# Fitting a nanobody to ureidoglycolate hydrolase

How does a protein grip a surface made mostly of loops, where acids and lysines lie among small nonpolar patches? Charged groups are already comfortable in water, so a binder must repay them for any water it displaces while also fitting their oily neighbours. That is the problem this site on bacterial ureidoglycolate hydrolase poses for a 120-residue nanobody.

Target sequence: MKTIKAVPITKEGFAPFGRYVNLLEIPARVSEDFTAHSTPGELVDEPMNLGITACKAAAQFDSISMERHMLTEEPQFCGDGAMVLTVADSDPDTCPKEEDVRAFIMRPGDVAVVAKGIWHDANHGVDKDTYYYFLATNKEPDNLREIEWVEIQPGPVRVNVKEEE

Starting nanobody: ELQLVESGGGLVQAGGSLTVSCAASGDVSKIYIMGWSRQAPGKERELVAEITRKGLDYYADTVKGRFTISRDNAKNTLYLQMNSLKPEDTAMYYCAALTRSKEEGAQEHWGQGTQVTVSG

Here is the predicted structure of the unmutated complex.
């Protein structure tokens, strides 16, 4: 069984799978009552619905199968805790391949925009059970039923989630 | 290296039909999504339709039921059949292709556009 380590998300590391921004690195607008960080332009260029997903903490998990969305990007960002995003840039018309699987640790302030056709698994919390928000276009509700979870080939990938100080 | 060339635009009467085409050449093996977008004078560009290599398609609500996207993978050609045309469909129509490779990641490619004018 192939084993990988979840690593902190970076713009360079995530580039094969989509776009990345850390909102907290954007210069803030400061007021007496708040500090705000926002992207200077559009994060996405299509209308999107907002969703929320709860996920379980895991120090280690096996990624067995993945799904992908051919017609929507999927911005994701943390709720109250850190999470692991597991992705593969394998051909969307065949299967996710274990050699292509990567795992990224995201923390509040990180935003990952998963590109159309990128394989991804369910997220896991790092330190605790948590939740995350996602955006996706409405144009795929029936297509999501046609997009099945496909097993990673030649076998599952074990992901080690390890906090580094 | 990937090139997209639109054709088939022109002037058509309201209620009429028109087909626009997009020929893809160069490194076409990396294309996994193709689509049509349009831009009318004074408006932002809007997505019209998309189609995957396997034929999964999407249409904007404004054209659903009137337009049909298709692709011929053997000829590397994308089509948009436009029926029941309205003056509001007047725009420059652009072909787009989304490619992916290990070396370059995801890339978006655009053609030069073809003008469709619907007279009412």
């Amino acid at each position: 069984m192939k084993t990988i380590k979840a690593v902190p998300i970076t713009k360079e590391g995530f580039a094969p799978f989509g776009r990345y921004v850390n909102l907290l690195e954007i210069p803030a607008r400061v007021s007496e009552d708040f500090t705000a960080h926002s992207t200077p332009g559009e994060l996405v260029d299509e209308p999107m619905n907002l969703g929320i997903t709860a996920c379980k903490a895991a120090a280690q998990f096996d990624s067995i199968s993945m799904e992908r969305h051919m017609l929507t990007e999927e911005p994701q960002f943390c709720g109250d805790g850190a999470m692991v995003l597991t992705v593969a840039d394998s051909d969307p018309d065949t299967c996710p391949k274990e050699e292509d699987v990567r795992a990224f640790i995201m923390r509040p302030g990180d935003v990952a925009v998963v590109a159309k056709g990128i394989w991804h698994d369910a997220n896991h919390g790092v330190d605790k059970d948590t939740y995350y928000y996602f955006l996706a276009t409405n144009k795929e509700p029936d297509n999501l039923r046609e997009i099945e979870w496909v097993e990673i080939q030649p076998g599952p990938v074990r992901v080690n989630v390890k906090e580094e100080e | 290296e990937l090139q997209l060339v639109e054709s088939g635009g022109g002037l058509v009467q309201a209620g009429g039909s028109l087909t626009v085409s997009c020929a893809a050449s160069g490194d076409v093996s990396k294309i996994y999504i193709m689509g049509w977008s349009r831009q009318a004078p004074g408006k932002e560009r809007e997505l019209v339709a998309e189609i995957t290599r396997k034929g999964l398609d999407y249409y904007a609500d404004t054209v659903k039921g009137r337009f049909t996207i298709s692709r011929d993978n053997a000829k590397n050609t994308l089509y948009l059949q436009m029926n029941s045309l309205k003056p509001e469909d007047t725009a420059m129509y652009y072909c787009a292709a989304l490619t992916r490779s290990k070396e370059e990641g995801a890339q978006e490619h655009w053609g030069q556009g073809t003008q469709v004018t619907v007279s009412g």

All structures and binding outcomes here are computed estimates, and none has been measured. Residues are numbered sequentially along each chain, without an antibody numbering scheme. Each variant is made from, and compared with, the best design so far, called the template.

## 1. A106P

Q: The binder's A106, in CDR3, has no steady contact with the target. Would A106P be worth keeping?

A: Yes, predicted binding improves greatly, and this variant becomes the template. The proline rests against target A115. Its ring probably supplies a compact nonpolar contact while restricting the backbone, so that the loop loses less freedom on binding.

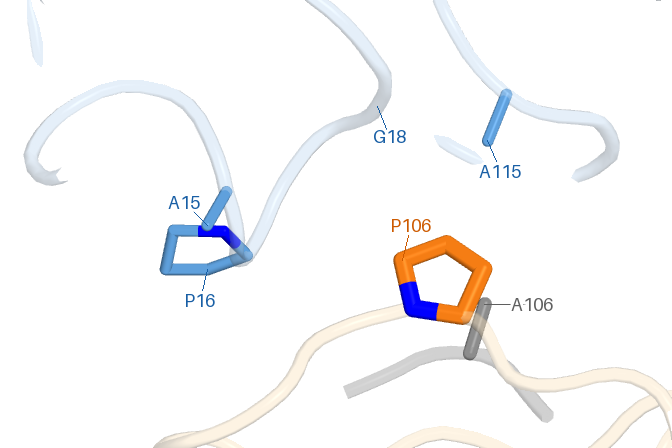
A106P beside target A15, P16, G18 and A115, with the old side chain gray, the new one orange and target residues blue. In every panel, a dashed line is a polar contact in that particular model; only those that persist from model to model count as bonds in the text.

## 2. Y32R

Q: In CDR1, binder Y32 lies against target K116 and hydrogen-bonds to its backbone. Y32R: good idea or bad idea?

A: Bad idea; predicted binding drops sharply, and the template keeps Y32. No reliable pose emerges, so there are no new contacts to inspect. One possibility is that arginine brings unwelcome positive charge close to the target's lysine.

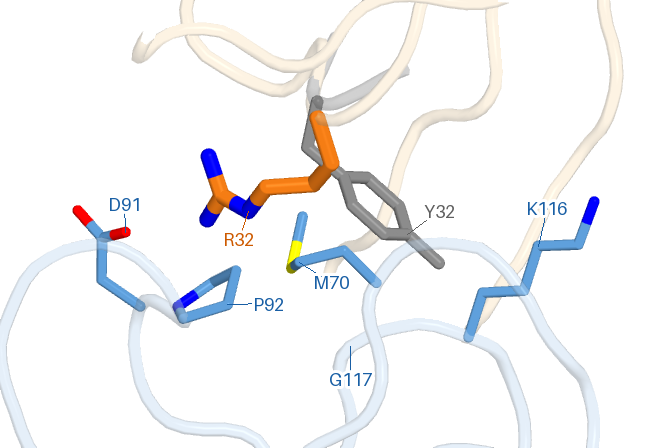
Y32R with target M70, D91, P92, K116 and G117.

## 3. E104K

Q: Binder E104, in CDR3, only grazes target A15. What would you expect E104K to do to binding, if anything?

A: Probably nothing: the prediction is about the same, and the template is unchanged. Lysine grazes A15 just as glutamate does. Tolerance of a full charge reversal suggests that this side chain mostly faces water.

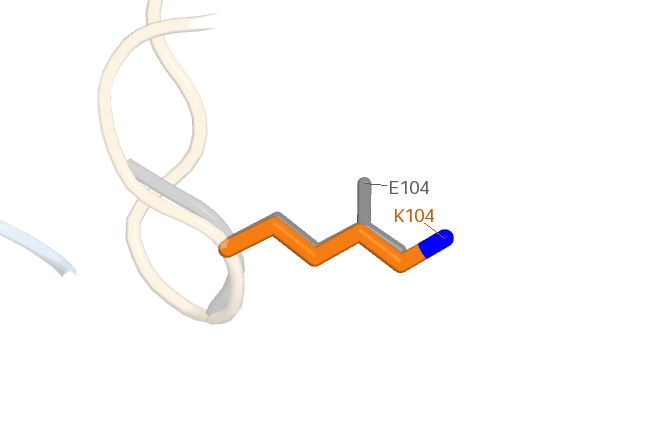
E104K, with no target residue near enough to be drawn.

## 4. K102V

Q: Binder K102, in CDR3, leans on target D89 and forms salt bridges with both D89 and D100. After K102V, does the nanobody bind more or less avidly?

A: Far less avidly, by the prediction, so K102 stays. Valine merely brushes target P16, and the salt bridges are gone. A short, neutral side chain has neither the reach nor the charge to pair with those acids, which likely explains the loss.

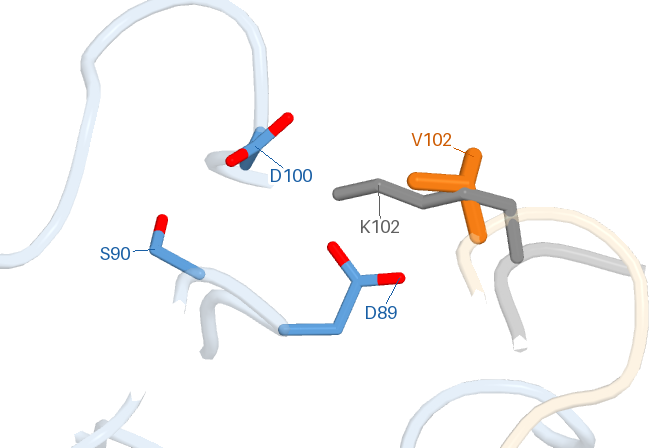
K102V with target D89, S90 and D100.

## 5. L56K

Q: In CDR2, binder L56 sits against target L71. Does L56K leave binding better or worse than the template's?

A: Worse, as modelled, and leucine is retained. The lysine gives up the L71 contact and forms a salt bridge with target E140. An ion pair competing with water may be worth less than the nonpolar contact it replaces.

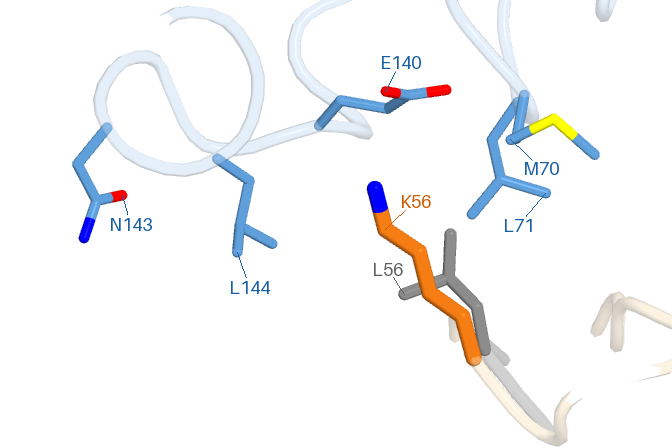
L56K among target M70, L71, E140, N143 and L144.

## 6. R53E

Q: Binder R53, in CDR2, makes salt bridges with target D91 and D93. Does R53E weaken or strengthen the grip?

A: It weakens the predicted grip, so R53 remains. Glutamate places a negative charge near target D93, and the neighbouring binder K54 loses its hydrogen bond to the D93 backbone. Exchanging attraction for repulsion seems to unsettle the fit along this acidic loop.

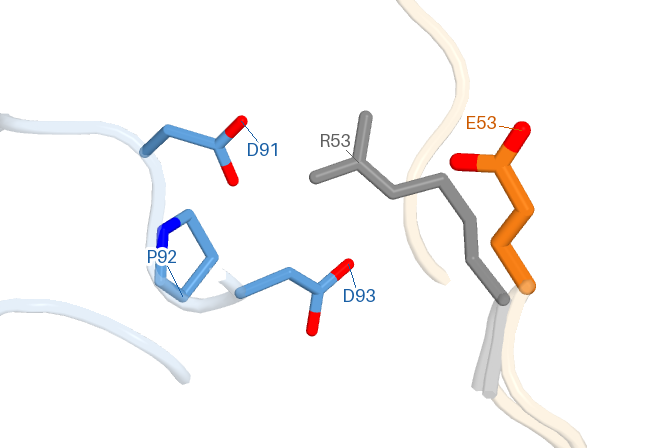
R53E beside target D91, P92 and D93.

## 7. K102N

Q: Return to binder K102, paired with target D89 and D100. If K102N were adopted, would it be worth keeping?

A: No, computed binding declines, and the template stands. Asparagine makes only glancing contact with target P16, while binder R100 loses a hydrogen bond to the backbone of target S90. A neutral amide, though polar, apparently cannot stand in for lysine's positive charge.

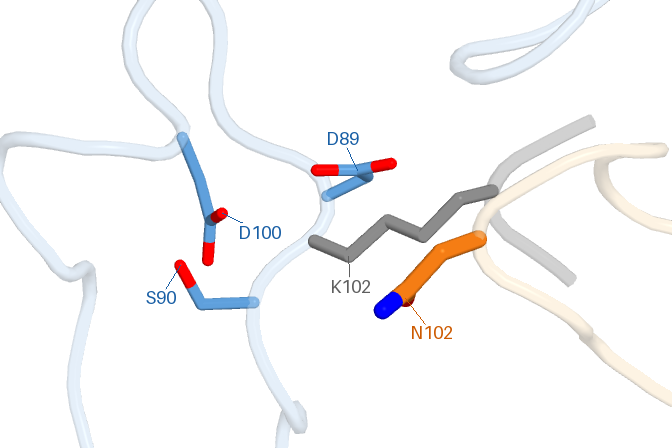
K102N near target D89, S90 and D100.

## 8. P106F

Q: The binder's CDR3 proline, P106, rests on target A115. Is P106F a good or a bad idea for binding?

A: A bad one: predicted affinity falls steeply, and proline stays. The complex cannot be modelled with confidence, which leaves the cause uncertain. Phenylalanine may be too bulky here, and it also removes proline's restraint on the loop.

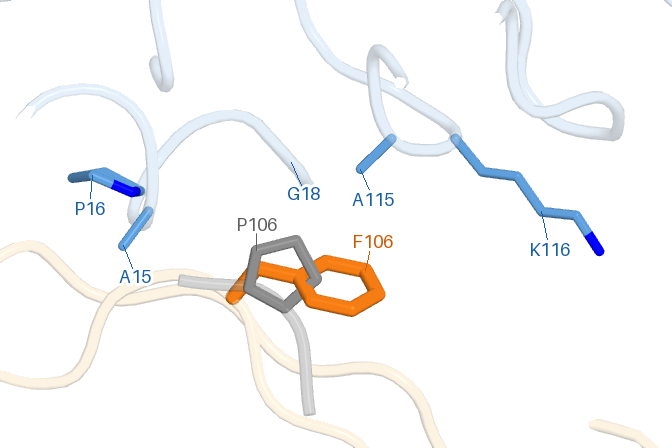
P106F with target A15, P16, G18, A115 and K116.

## 9. I33Y

Q: Binder I33, in CDR1, nestles against target M70 and K116. What should we expect I33Y to do to binding strength?

A: Weaken it, according to the prediction, so I33 is kept. Tyrosine still touches K116 and adds a hydrogen bond to it, but the M70 contact disappears. A long, flat ring probably fits beside the methionine less well than compact, branched isoleucine.

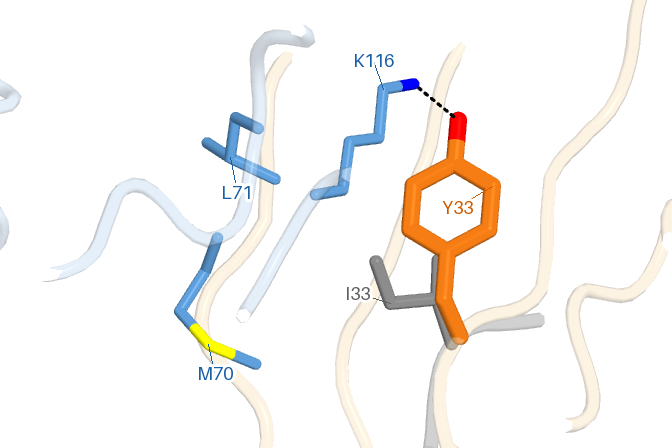
I33Y beside target M70, L71 and K116.

## 10. L56Y

Q: Consider again binder L56 and its contact with target L71. After L56Y, is the target held more or less avidly?

A: Less avidly in the model, and the template keeps leucine. Tyrosine lies against target P141 and L144 instead, and the backbone of binder G55 gains a hydrogen bond to target N143. As with lysine at this position, the new partners do not appear to make up for leaving L71.

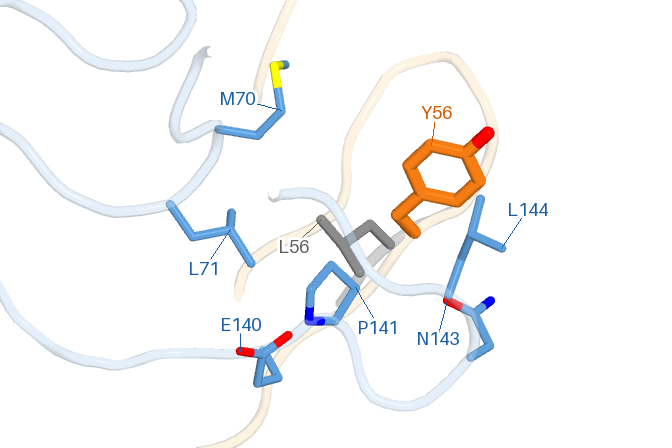
L56Y among target M70, L71, E140, P141, N143 and L144.

## 11. K102S

Q: K102S puts a small hydroxyl side chain where the binder's lysine bridges target D89 and D100. Is binding better or worse than the template's?

A: It is predicted to be worse, and the substitution is dropped. Serine only skims target P16 and D89, and binder R100 loses contact with target P92. The hydroxyl can donate a hydrogen bond, but on so short a side chain it is presumably a poor replacement for the salt bridges.

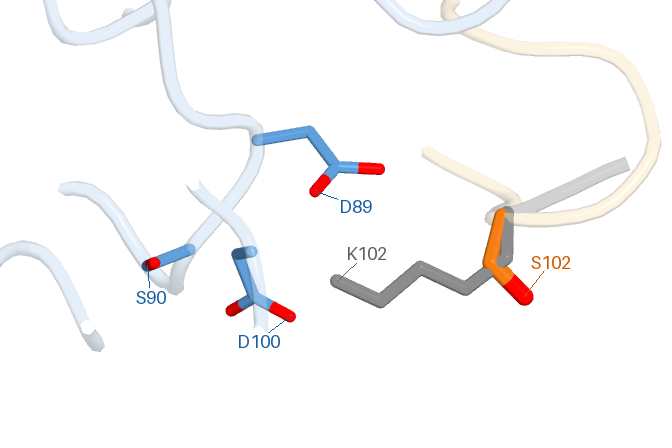
K102S with target D89, S90 and D100.

## 12. P106N

Q: Binder P106 offers target A115 a nonpolar ring. Does P106N strengthen or weaken the nanobody's hold?

A: It greatly weakens the computed hold, so P106 remains. Asparagine keeps the A115 contact and even hydrogen-bonds to the backbone of target P16, so the contacts do not explain the loss. With alanine, phenylalanine and asparagine all ranking far below proline, backbone restraint is a plausible common explanation.

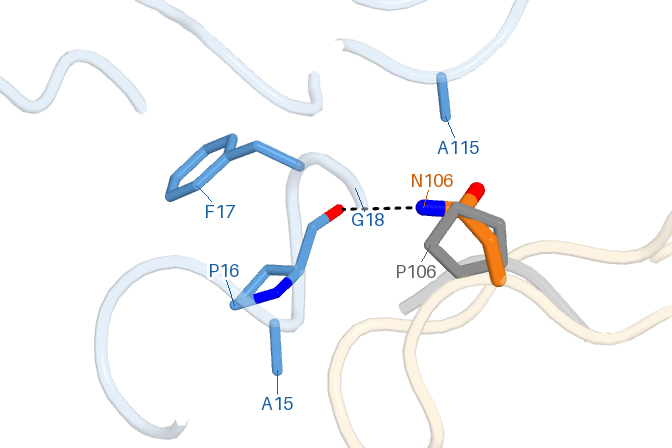
P106N beside target A15, P16, F17, G18 and A115.

## 13. K102A

Q: K102A trims the binder's partner for target D89 and D100 to a methyl group. Would it be worth adopting?

A: No, predicted binding declines, and lysine stays. Alanine has only faint contact with target P16 and D89. Every neutral replacement tried here forfeits the salt bridges, which points to charge and reach as the requirement. The contacts do not show why valine fares worst.

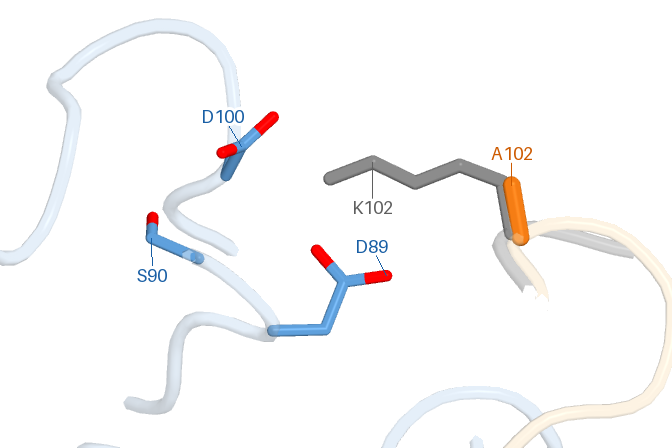
K102A near target D89, S90 and D100.

## 14. K54H

Q: Binder K54, in CDR2, lies along target D93 and hydrogen-bonds to its backbone. K54H: good idea or bad?

A: Bad; modelled binding drops a long way, and the template is unchanged. This variant has no trustworthy pose from which to read contacts. Histidine is shorter than lysine and mostly uncharged at neutral pH, so it may complement the acidic loop poorly.

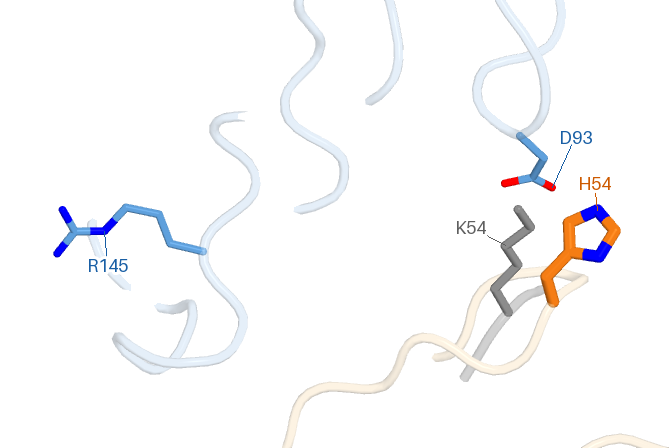
K54H with target D93 and R145.

## 15. L98D

Q: In CDR3, binder L98 presses against target K116. What, if anything, would you expect L98D to do to binding?

A: Strengthen it, the prediction says, and this variant becomes the template, carrying P106 with it. Aspartate scarcely touches K116, so direct contact does not account for the gain. A negative charge near that lysine may help through longer-range attraction.

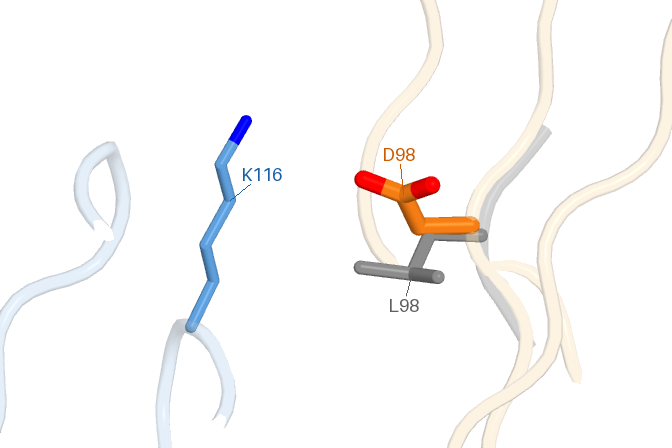
L98D beside target K116.

## 16. I33F

Q: Binder I33 still contacts target M70 and K116 in this template. After I33F, does the nanobody bind more or less avidly?

A: Much less avidly, as computed, so isoleucine is retained. The pose is too uncertain to assign new contacts. Both aromatic substitutions here lose to isoleucine, albeit on different templates, suggesting that shape matters as well as nonpolar character.

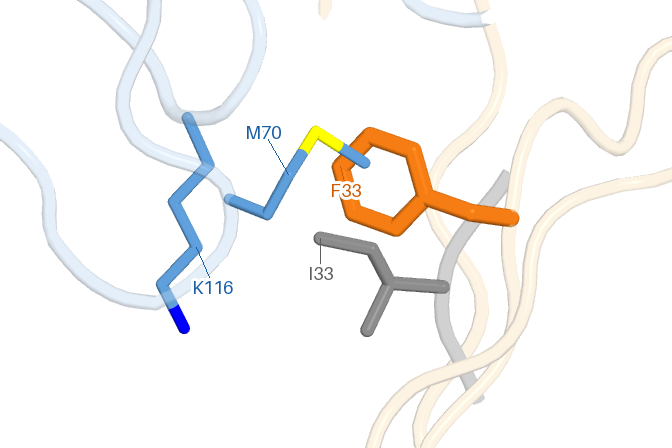
I33F with target M70 and K116.

## 17. Y32L

Q: Binder Y32 still touches target K116 and hydrogen-bonds to its backbone. Does Y32L leave binding better or worse than the template's?

A: Better, by the prediction, and the substitution is kept. Leucine settles against target P92, and binder D98 now forms a salt bridge with target K116. The smaller, neutral side chain may suit the proline while letting that ion pair close, without the positive charge that arginine would bring. Y32L is tried only with D98 present, so its benefit may depend on that aspartate.

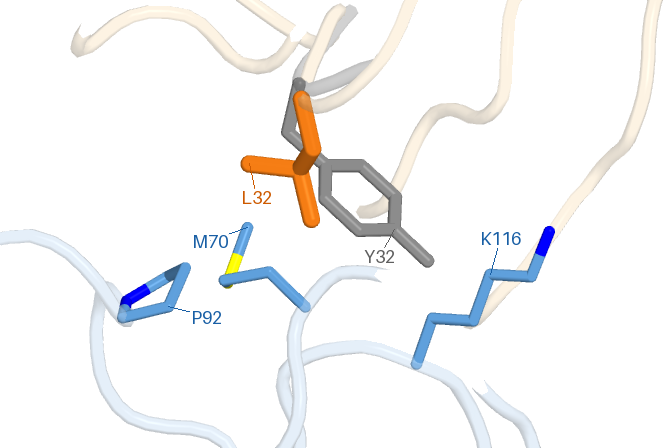
Y32L beside target M70, P92 and K116.

## What this target wants

The best design overall is A106P+L98D+Y32L. Its predicted binding is far better than that of the starting nanobody, and its interface is modelled with confidence.

Final sequence: ELQLVESGGGLVQAGGSLTVSCAASGDVSKILIMGWSRQAPGKERELVAEITRKGLDYYADTVKGRFTISRDNAKNTLYLQMNSLKPEDTAMYYCAADTRSKEEGPQEHWGQGTQVTVSG

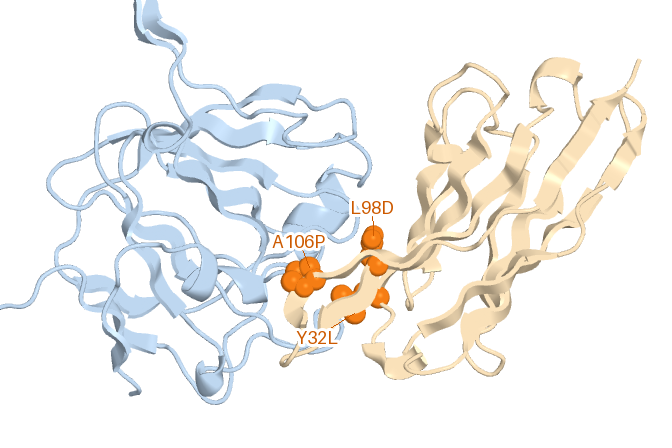
The whole final complex, with the target pale blue, the binder pale orange and the side chains changed by A106P+L98D+Y32L as orange spheres.

The predictions favor long, positive side chains facing the target's acids: binder K102 for target D89 and D100, binder R53 for target D91 and D93, and binder K54 alongside D93. Target K116 calls for the opposite charge, and in the final model it pairs with binder D98 and E50. E50 also pairs with target K139, and binder R100 hydrogen-bonds to the target backbone at S90, K116 and G117, although no variant tests either binder position.

For the nonpolar patches, the predictions favor aliphatic side chains of moderate size: binder L32 on target P92, binder I33 on target M70 and K116, and binder L56 on target L71. At binder position 106 they strongly prefer proline, which finishes against target P16 and A115. Binder position 104 appears to accept either charge.

On the binder, they argue against neutral residues at 102, an acid at 53, histidine at 54, arginine at 32, aromatic rings at 33 and the loss of proline at 106. They also discourage trading an existing nonpolar contact for a new polar one, since at positions 33 and 56 an added hydrogen bond or salt bridge comes with weaker predicted binding.